Engineer: The target is protein translation factor SUI1 homolog from Thermococcus sp. Bubb.Bath.

Target sequence: MPRIVNPLDEMLFKEVLKEQQRIRVYVERARYGKLKTIIEGIDDKEFDLDDIAKKLKAKLACGGTVKKGRIELQGDHRDRIKTLLGGLGFSEELIEVE

Starting antibody Fv, numbered sequentially along each chain: VH: EVQLVESGGGLVQPGGSLRLSCATSGFTFSDYTMSWVRQPPGKALEWLGFIRSKKKGETTEYSASVKGRFSISRDNSQSILYLQMNTLRAEDSATYYCARIDDISEEMDYWGQGTSVTVSS VL: DIVMTQSPSSLAVSAGEKVTMSCKSSQSRLEGVNLTGYLAWYQQKPGQSPKLLIYWGFIQESGVPDRFTGSGSGTDFTLTINGVQAEDLAVYYCKQNFIGHTFGGGTKLELK

Here is the predicted structure of the unmutated complex.
């Protein structure tokens, strides 16, 4: 049986886990020739993708949703997304923007 | 325009109690986490605690320095934030600020002007 | 609790100069933790309430002049004022919100 760990240590470990997320960012075509930005690779069992998407949408002034464990943002945000995810605590070194 | 106005400060004896109020306007009060911060004269800011928005359950968290002595509450119908301070000590003498916590940044984007509390015999 | 240490405690510069100030947490239990998404900078001018300048370590709050920039990562952060102006006379506080909220001790900026 694993030993119960201090709740603070569990929070600290989870934040370190955030630094280990390997993230892909790419675009797909949406309707009428528009683009959407896809963010995938964040473990949705450990992290709240809806909260992350909310913060990104606010900062980018765009629409978007979470589907199938991926964040989808209206428009092409490849030029800003690595920096914004870095601000949220994800490792920029592990973010592949295609 | 967002406004936060603290009141209820004053002179109180050690061991006494005081309740501060923060009247708010210009925003939907129940949607925001609200916080208290104090600043002793000439010293750094010190966070005291917050109370979460209605939809986040209005739960409270406190700094270790005041936990058990101070209590934060809110009246969403009147848009008023409260700080109940019990068992006051000389080191509680400070200017007390209320602040609104923005849901996106999770930082204090609007502050009141503060109310002064002096604890002395 | 998380302690944030600011340095220097005060400094004086001439208008137009570049200023940097430091905010660090050196507690061993934070080893490997990146506080960037939880780090903010506040400005408090004499006789005024604090004002949010920077959140998420480097994002400027609306209305903040471009001369204010935040940088750093992990547990080591810097506020830079690029071309200090007279109205920047203030005390600057960093603050973490990872576990509770903790302000640093402040850096007082004076103009020569």
């Amino acid at each position: 049986m694993p030993r119960i760990v201090n709740p603070l240590d569990e929070m600290l470990f989870k934040e370190v886990l955030k630094e280990q997320q390997r993230i892909r960012v790419y675009v797909e075509r949406a309707r009428y020739g528009k683009l959407k930005t896809i963010i995938e690779g964040i473990d949705d069992k450990e992290f709240d993708l809806d909260d992350i998407a909310k913060k990104l949408k606010a900062k980018l002034a765009c629409g978007g949703t979470v589907k199938k464990g991926r964040i989808e943002l209206q428009g092409d945000h490849r030029d800003r997304i690595k920096t914004l995810l870095g601000g949220l605590g994800f490792s920029e070194e592990l973010i592949e923007v295609e | 325009e967002v406004q936060l106005v603290e009141s209820g400060g004053g002179l109180v004896q050690p061991g006494g109690s005081l309740r501060l109020s923060c009247a708010t306007s210009g925003f939907t009060f129940s949607d925001y986490t609200m916080s208290w911060v104090r600043q002793p004269p000439g010293k750094a800011l010190e966070w005291l605690g917050f109370i979460r928005s209605k939809k986040k359950g209005e739960t409270t968290e406190y700094s270790a320095s005041v936990k058990g002595r101070f209590s934060i509450s809110r009246d969403n119908s009147q848009s008023i934030l409260y700080l109940q301070m019990n068992t006051l000590r000389a080191e509680d003498s400070a200017t007390y600020y209320c602040a609104r916590i923005d849901d996106i940044s999770e930082e204090m984007d609007y502050w009141g002007q503060g109310t002064s509390v002096t604890v002395s015999s | 609790d998380i302690v944030m240490t600011q340095s220097p405690s005060s400094l004086a510069v001439s208008a137009g100069e570049k200023v940097t100030m430091s905010c660090k947490s050196s507690q061993s239990r934070l080893e490997g933790v990146n506080l960037t998404g939880y780090l903010a900078w506040y400005q408090q001018k004499p006789g005024q309430s604090p004002k949010l300048l920077i959140y998420w370590g480097f994002i400027q709050e609306s209305g903040v002049p471009d001369r204010f920039t935040g940088s750093g990562s992990g547990t080591d952060f810097t506020l830079t004022i690029n071309g200090v102006q007279a109205e920047d006379l203030a005390v600057y506080y960093c603050k973490q919100n990872f576990i509770g909220h903790t302000f640093g001790g402040g850096t007082k900026l004076e103009l020569k």

Analyst: All structures and outcomes here are computed predictions and may not reflect real binding.

Engineer: What is the expected effect of H:I104Q, in the heavy chain's CDR-H3?

Analyst: Much weaker predicted binding, with no reliable pose. H:I104 rests against K54 and A58 on a target helix (target residues carry no prefix). Polar glutamine probably suits that nonpolar contact poorly.

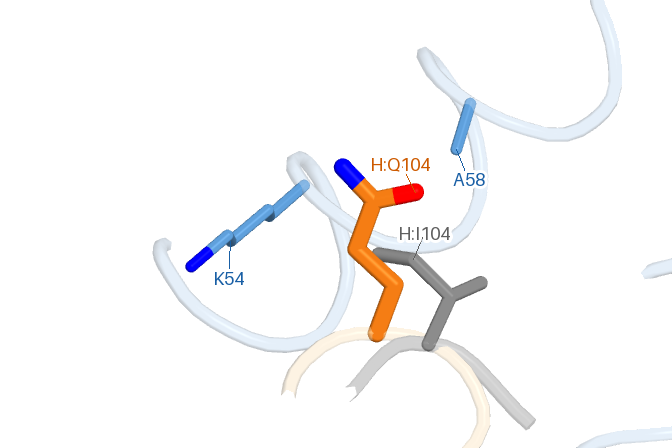
H:I104Q beside K54 and A58, with the old side chain gray, the new orange and target residues blue. Dashes in these pictures mark polar contacts in a single prediction; the text counts only contacts that most of the models share.

Engineer: Is the design with L:G32R and L:Y38H, in the light chain's CDR-L1, worse than the start?

Analyst: No, it's predicted to be far better and becomes the current lead. L:H38 keeps tyrosine's hydrogen bond and packing with E15 but drops the bond to K18. L:R32 only grazes V16 and E19, while L:R29 gains a salt bridge to D9. Neither edit can be credited alone.

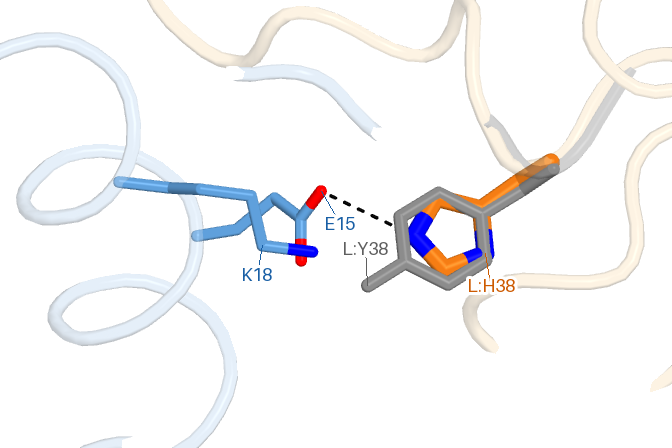
L:Y38H with E15 and K18.

Engineer: How does a design with L:T36Q, L:G37E and L:Y55F fare against the current lead?

Analyst: Far worse in prediction, without a dependable pose. In the lead, L:G37 hydrogen-bonds backbone to backbone with G87, and framework residue L:Y55 bonds to K59. Phenylalanine lacks the necessary hydroxyl, and larger CDR-L1 side chains may crowd the approach to G87.

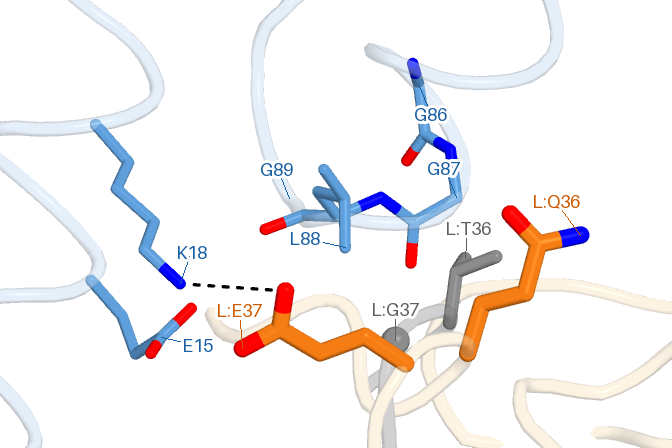
L:G37E and L:T36Q near E15, K18 and G86 through G89.

Engineer: What consequence do H:D103L, L:R29H and L:F58Y have for binding?

Analyst: Little predicted change, so the lead stays. The first two remove salt bridges to K54 and D9. In CDR-L2, L:Y58 adds hydrogen bonds to E92 and the backbone of T83 and G87, perhaps offsetting those losses.

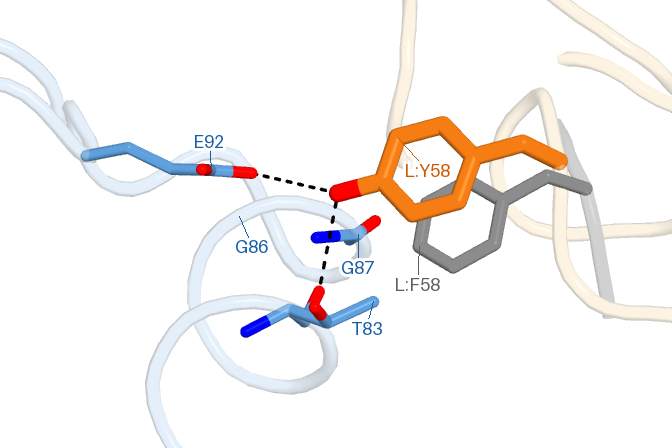
L:F58Y with T83, G86, G87 and E92.

Engineer: What should we expect from H:D103I with H:I104L?

Analyst: Much weaker binding is expected, and the pose is uncertain. Isoleucine cannot replace aspartate's salt bridge to K54, and leucine's different branching may fit K54, K55 and A58 less well.

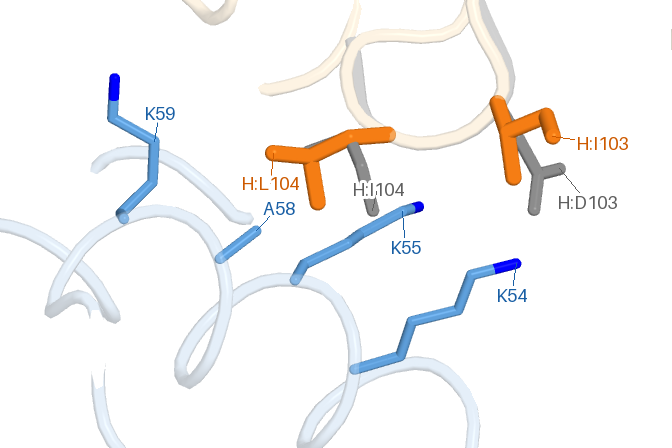
H:I104L and H:D103I laid onto the earlier design's pose, near K54, K55, A58 and K59.

Engineer: Is the design with H:E106D and L:T36D worse than the current lead?

Analyst: Yes, far worse by prediction, with no trustworthy pose. H:E106 in CDR-H3 forms a salt bridge with target K55, which shorter aspartate may struggle to reach. L:T36D introduces a charge where threonine only brushed G86 and G87.

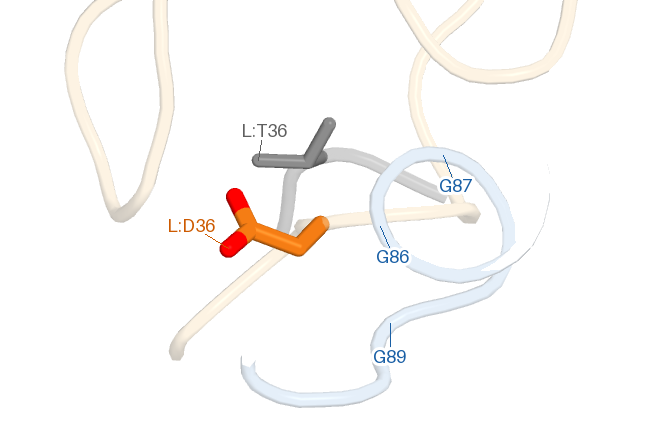
L:T36D near G86, G87 and G89.

Engineer: How does L:R32M with L:T36L fare?

Analyst: It's modelled as far worse. Methionine skims V16 and E19 as arginine did, and leucine finds no stable contact. The pose shifts, and L:N34 loses its hydrogen bond and packing with E19. Lightly touching residues may still help position CDR-L1.

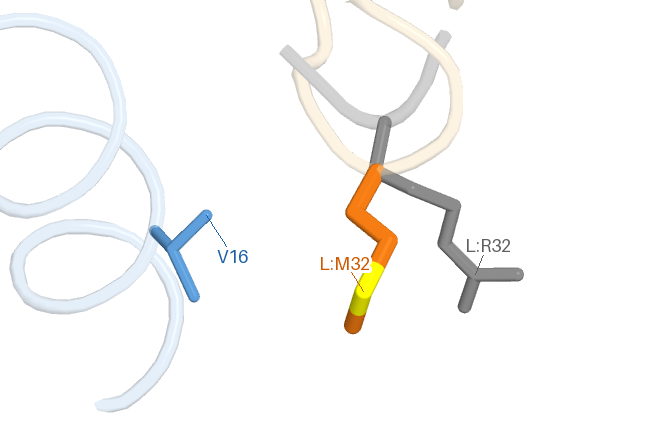
L:R32M beside V16.

Engineer: What do L:G37Q, L:W56I and L:I99F do to binding?

Analyst: Predicted binding falls sharply, leaving no credible pose. L:W56 in CDR-L2 spans K55, K59, G87 and L88, a surface isoleucine probably cannot cover. The design also replaces the glycine bonded to G87 and enlarges CDR-L3's contact with L8, so the cause is unclear.

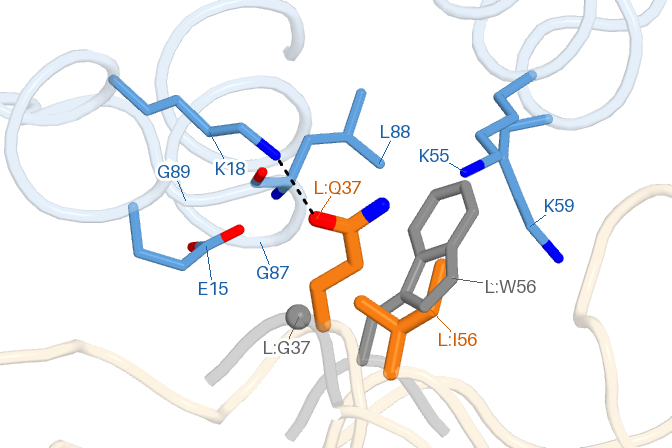
L:G37Q and L:W56I among E15, K18, K55, K59 and G87 through G89.

Engineer: What is the expected effect of L:L30W with L:I99A?

Analyst: It's expected to diminish binding greatly. CDR-L1's leucine packed against L12, whereas tryptophan merely grazes D9. Alanine scarcely reaches L8, which isoleucine covered. Both edits give up hydrophobic contact with this target helix.

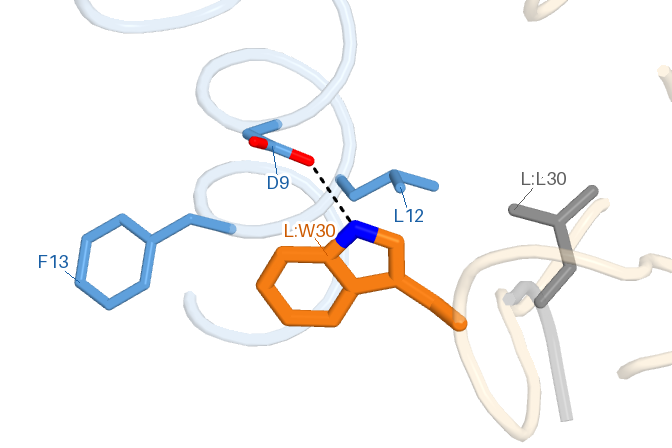
L:L30W near D9, L12 and F13, with the old binder laid onto the new pose.

Engineer: Is H:D103L alone worse than the current lead?

Analyst: Yes, it's predicted to be worse. The salt bridge to K54 dwindles to a faint touch. This supports a role for the charge, and suggests that L:R29H and L:F58Y together compensated earlier.

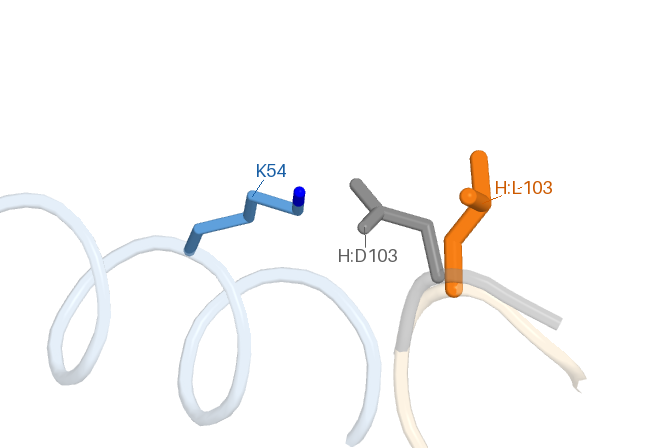
H:D103L beside K54.

Engineer: How does L:H38P with L:F98S fare?

Analyst: Far worse in the model, with no convincing pose. Proline cannot supply histidine's hydrogen bond to E15. In CDR-L3, small, polar serine replaces a ring that covered M11, L12 and E15. Either loss could matter.

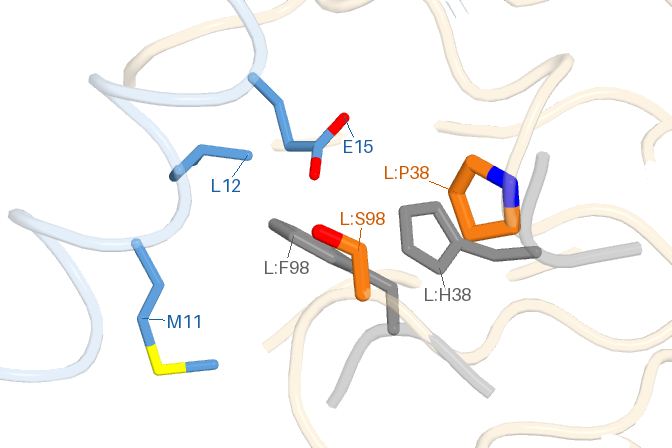
L:F98S and L:H38P with M11, L12 and E15.

Engineer: What consequence does L:F58K have?

Analyst: Predicted binding becomes stronger, making this the current lead. Phenylalanine lay against T83 and G87. Lysine packs against T83 and G86 and forms a salt bridge with E92, probably helping by pairing a long nonpolar stem with a charged tip.

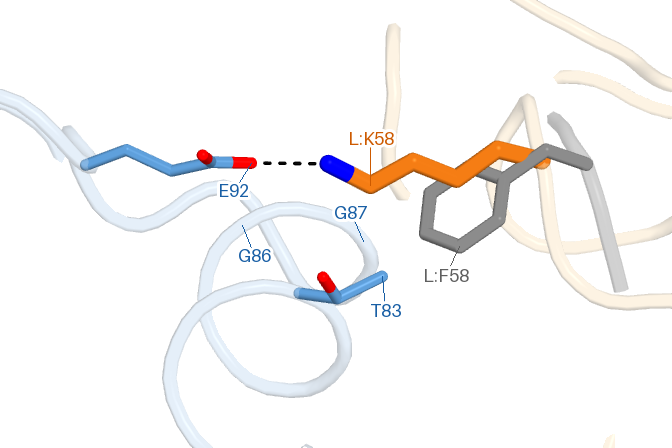
L:F58K with T83, G86, G87 and E92.

Engineer: What should we expect from H:D103E with L:G37D?

Analyst: Much weaker expected binding and an unresolved pose. Glutamate keeps the charge facing K54 but lengthens its reach, while aspartate may disturb the backbone bond to G87. Every L:G37 replacement so far fares badly, though always alongside other edits.

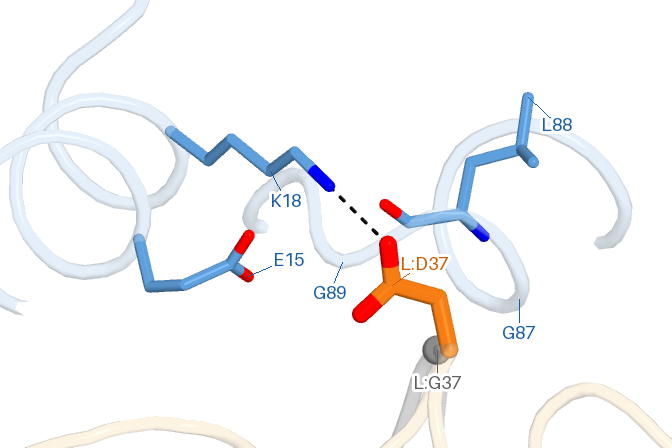
L:G37D near E15, K18 and G87 through G89.

Engineer: Is the design with L:T36H and L:I59S worse than the current lead?

Analyst: Yes, the prediction is far worse. Histidine contacts G86 where threonine contacted G87. In CDR-L2, serine gives up isoleucine's packing against K59 and L84, and neighboring L:K58 loses T83. That suggests a looser fit.

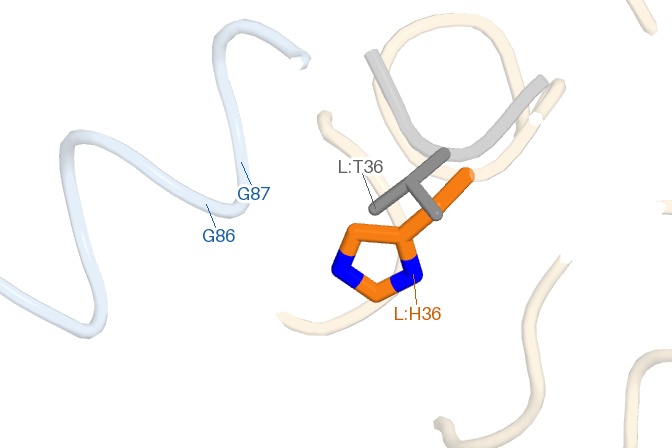
L:T36H with G86 and G87.

Engineer: How does a design with H:S53P, L:G57P and L:F98L fare?

Analyst: It's predicted to fare better and becomes the current lead. L:L98 retains L12 and E15 but releases M11. H:P53 in CDR-H2 makes no lasting contact, and L:P57 in CDR-L2 just brushes G87. Elsewhere, L:R32 gains packing with V16 and a salt bridge to E19, and L:N34 bonds to E15's backbone. The prolines may stiffen their loops, but the edits' contributions cannot be separated.

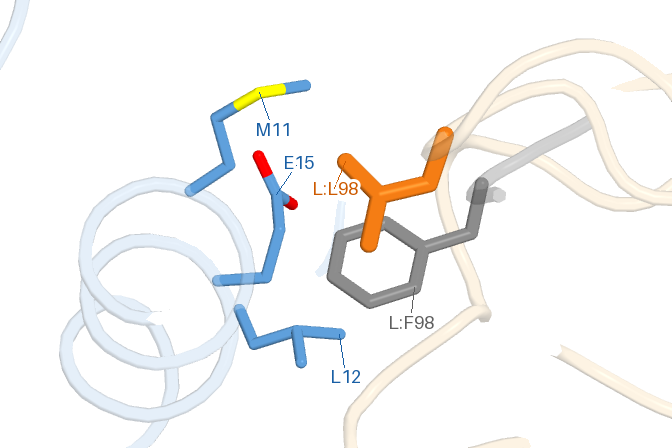
L:F98L with M11, L12 and E15.

Engineer: What does the reversion L:H38Y do to binding?

Analyst: Predicted binding becomes much weaker. Tyrosine still bonds to and packs against E15, but L:R32 and L:N34 lose their packing with V16, although L:V33 gains L12. The smaller histidine apparently lets CDR-L1 seat better.

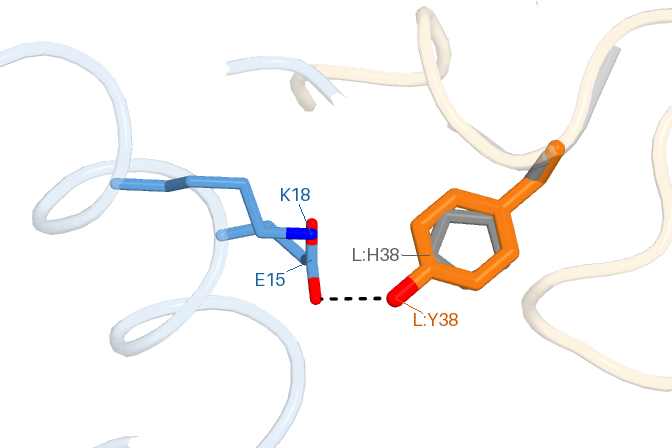
L:H38Y with E15 and K18.

Engineer: What is the expected effect of L:Q60R?

Analyst: Essentially none is expected, so it isn't kept. Neither side chain at this CDR-L2 position makes sustained contact with the target.

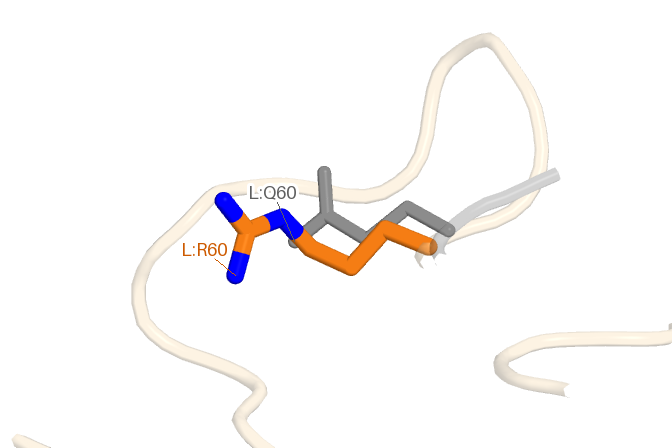
L:Q60R, with no target residue close enough to draw.

Engineer: Which design is best overall?

Analyst: The one carrying H:S53P, L:G32R, L:Y38H, L:G57P, L:F58K and L:F98L. It's predicted to bind far better than the start, with a confidently modelled interface.

Its sequence: VH: EVQLVESGGGLVQPGGSLRLSCATSGFTFSDYTMSWVRQPPGKALEWLGFIRPKKKGETTEYSASVKGRFSISRDNSQSILYLQMNTLRAEDSATYYCARIDDISEEMDYWGQGTSVTVSS VL: DIVMTQSPSSLAVSAGEKVTMSCKSSQSRLERVNLTGHLAWYQQKPGQSPKLLIYWPKIQESGVPDRFTGSGSGTDFTLTINGVQAEDLAVYYCKQNLIGHTFGGGTKLELK

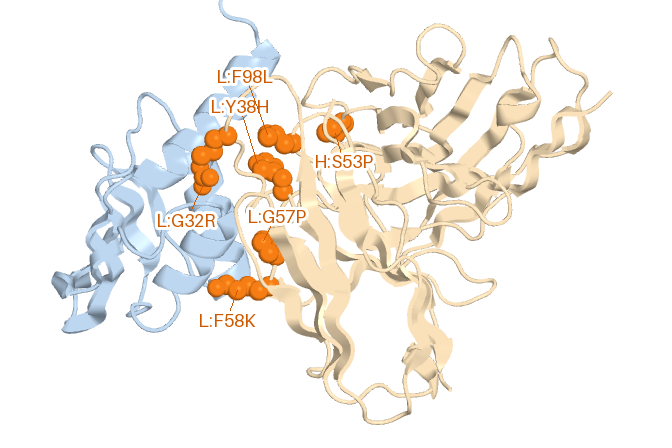
The whole final complex, target pale blue and binder pale orange, with side chains that differ from the start as orange spheres.

Engineer: What does this target want from a binder?

Analyst: The predictions favor hydrophobic packing bordered by complementary charges. Along the helix from L8 to E19, that means aliphatic L:L30, L:L98 and L:I99 around L8, L12 and F13, arginines L:R29 and L:R32 facing D9 and E19, and polar L:N34 and L:H38 at E15.

On the lysine-rich helix, they favor acidic H:D103 and H:E106 against K54 and K55, nonpolar H:I104 over A58, broad L:W56 across K55, K59 and L88, and L:Y55's hydroxyl at K59. Nearby, L:K58 pairs with E92.

Single edits give the clearest evidence: keep lysine at L:K58, and avoid glutamine at H:I104, leucine at H:D103 and tyrosine at L:H38. Combined edits suggest, less certainly, keeping L:T36 and L:G37 small near G87, and not shrinking L:W56, L:I59 or L:I99.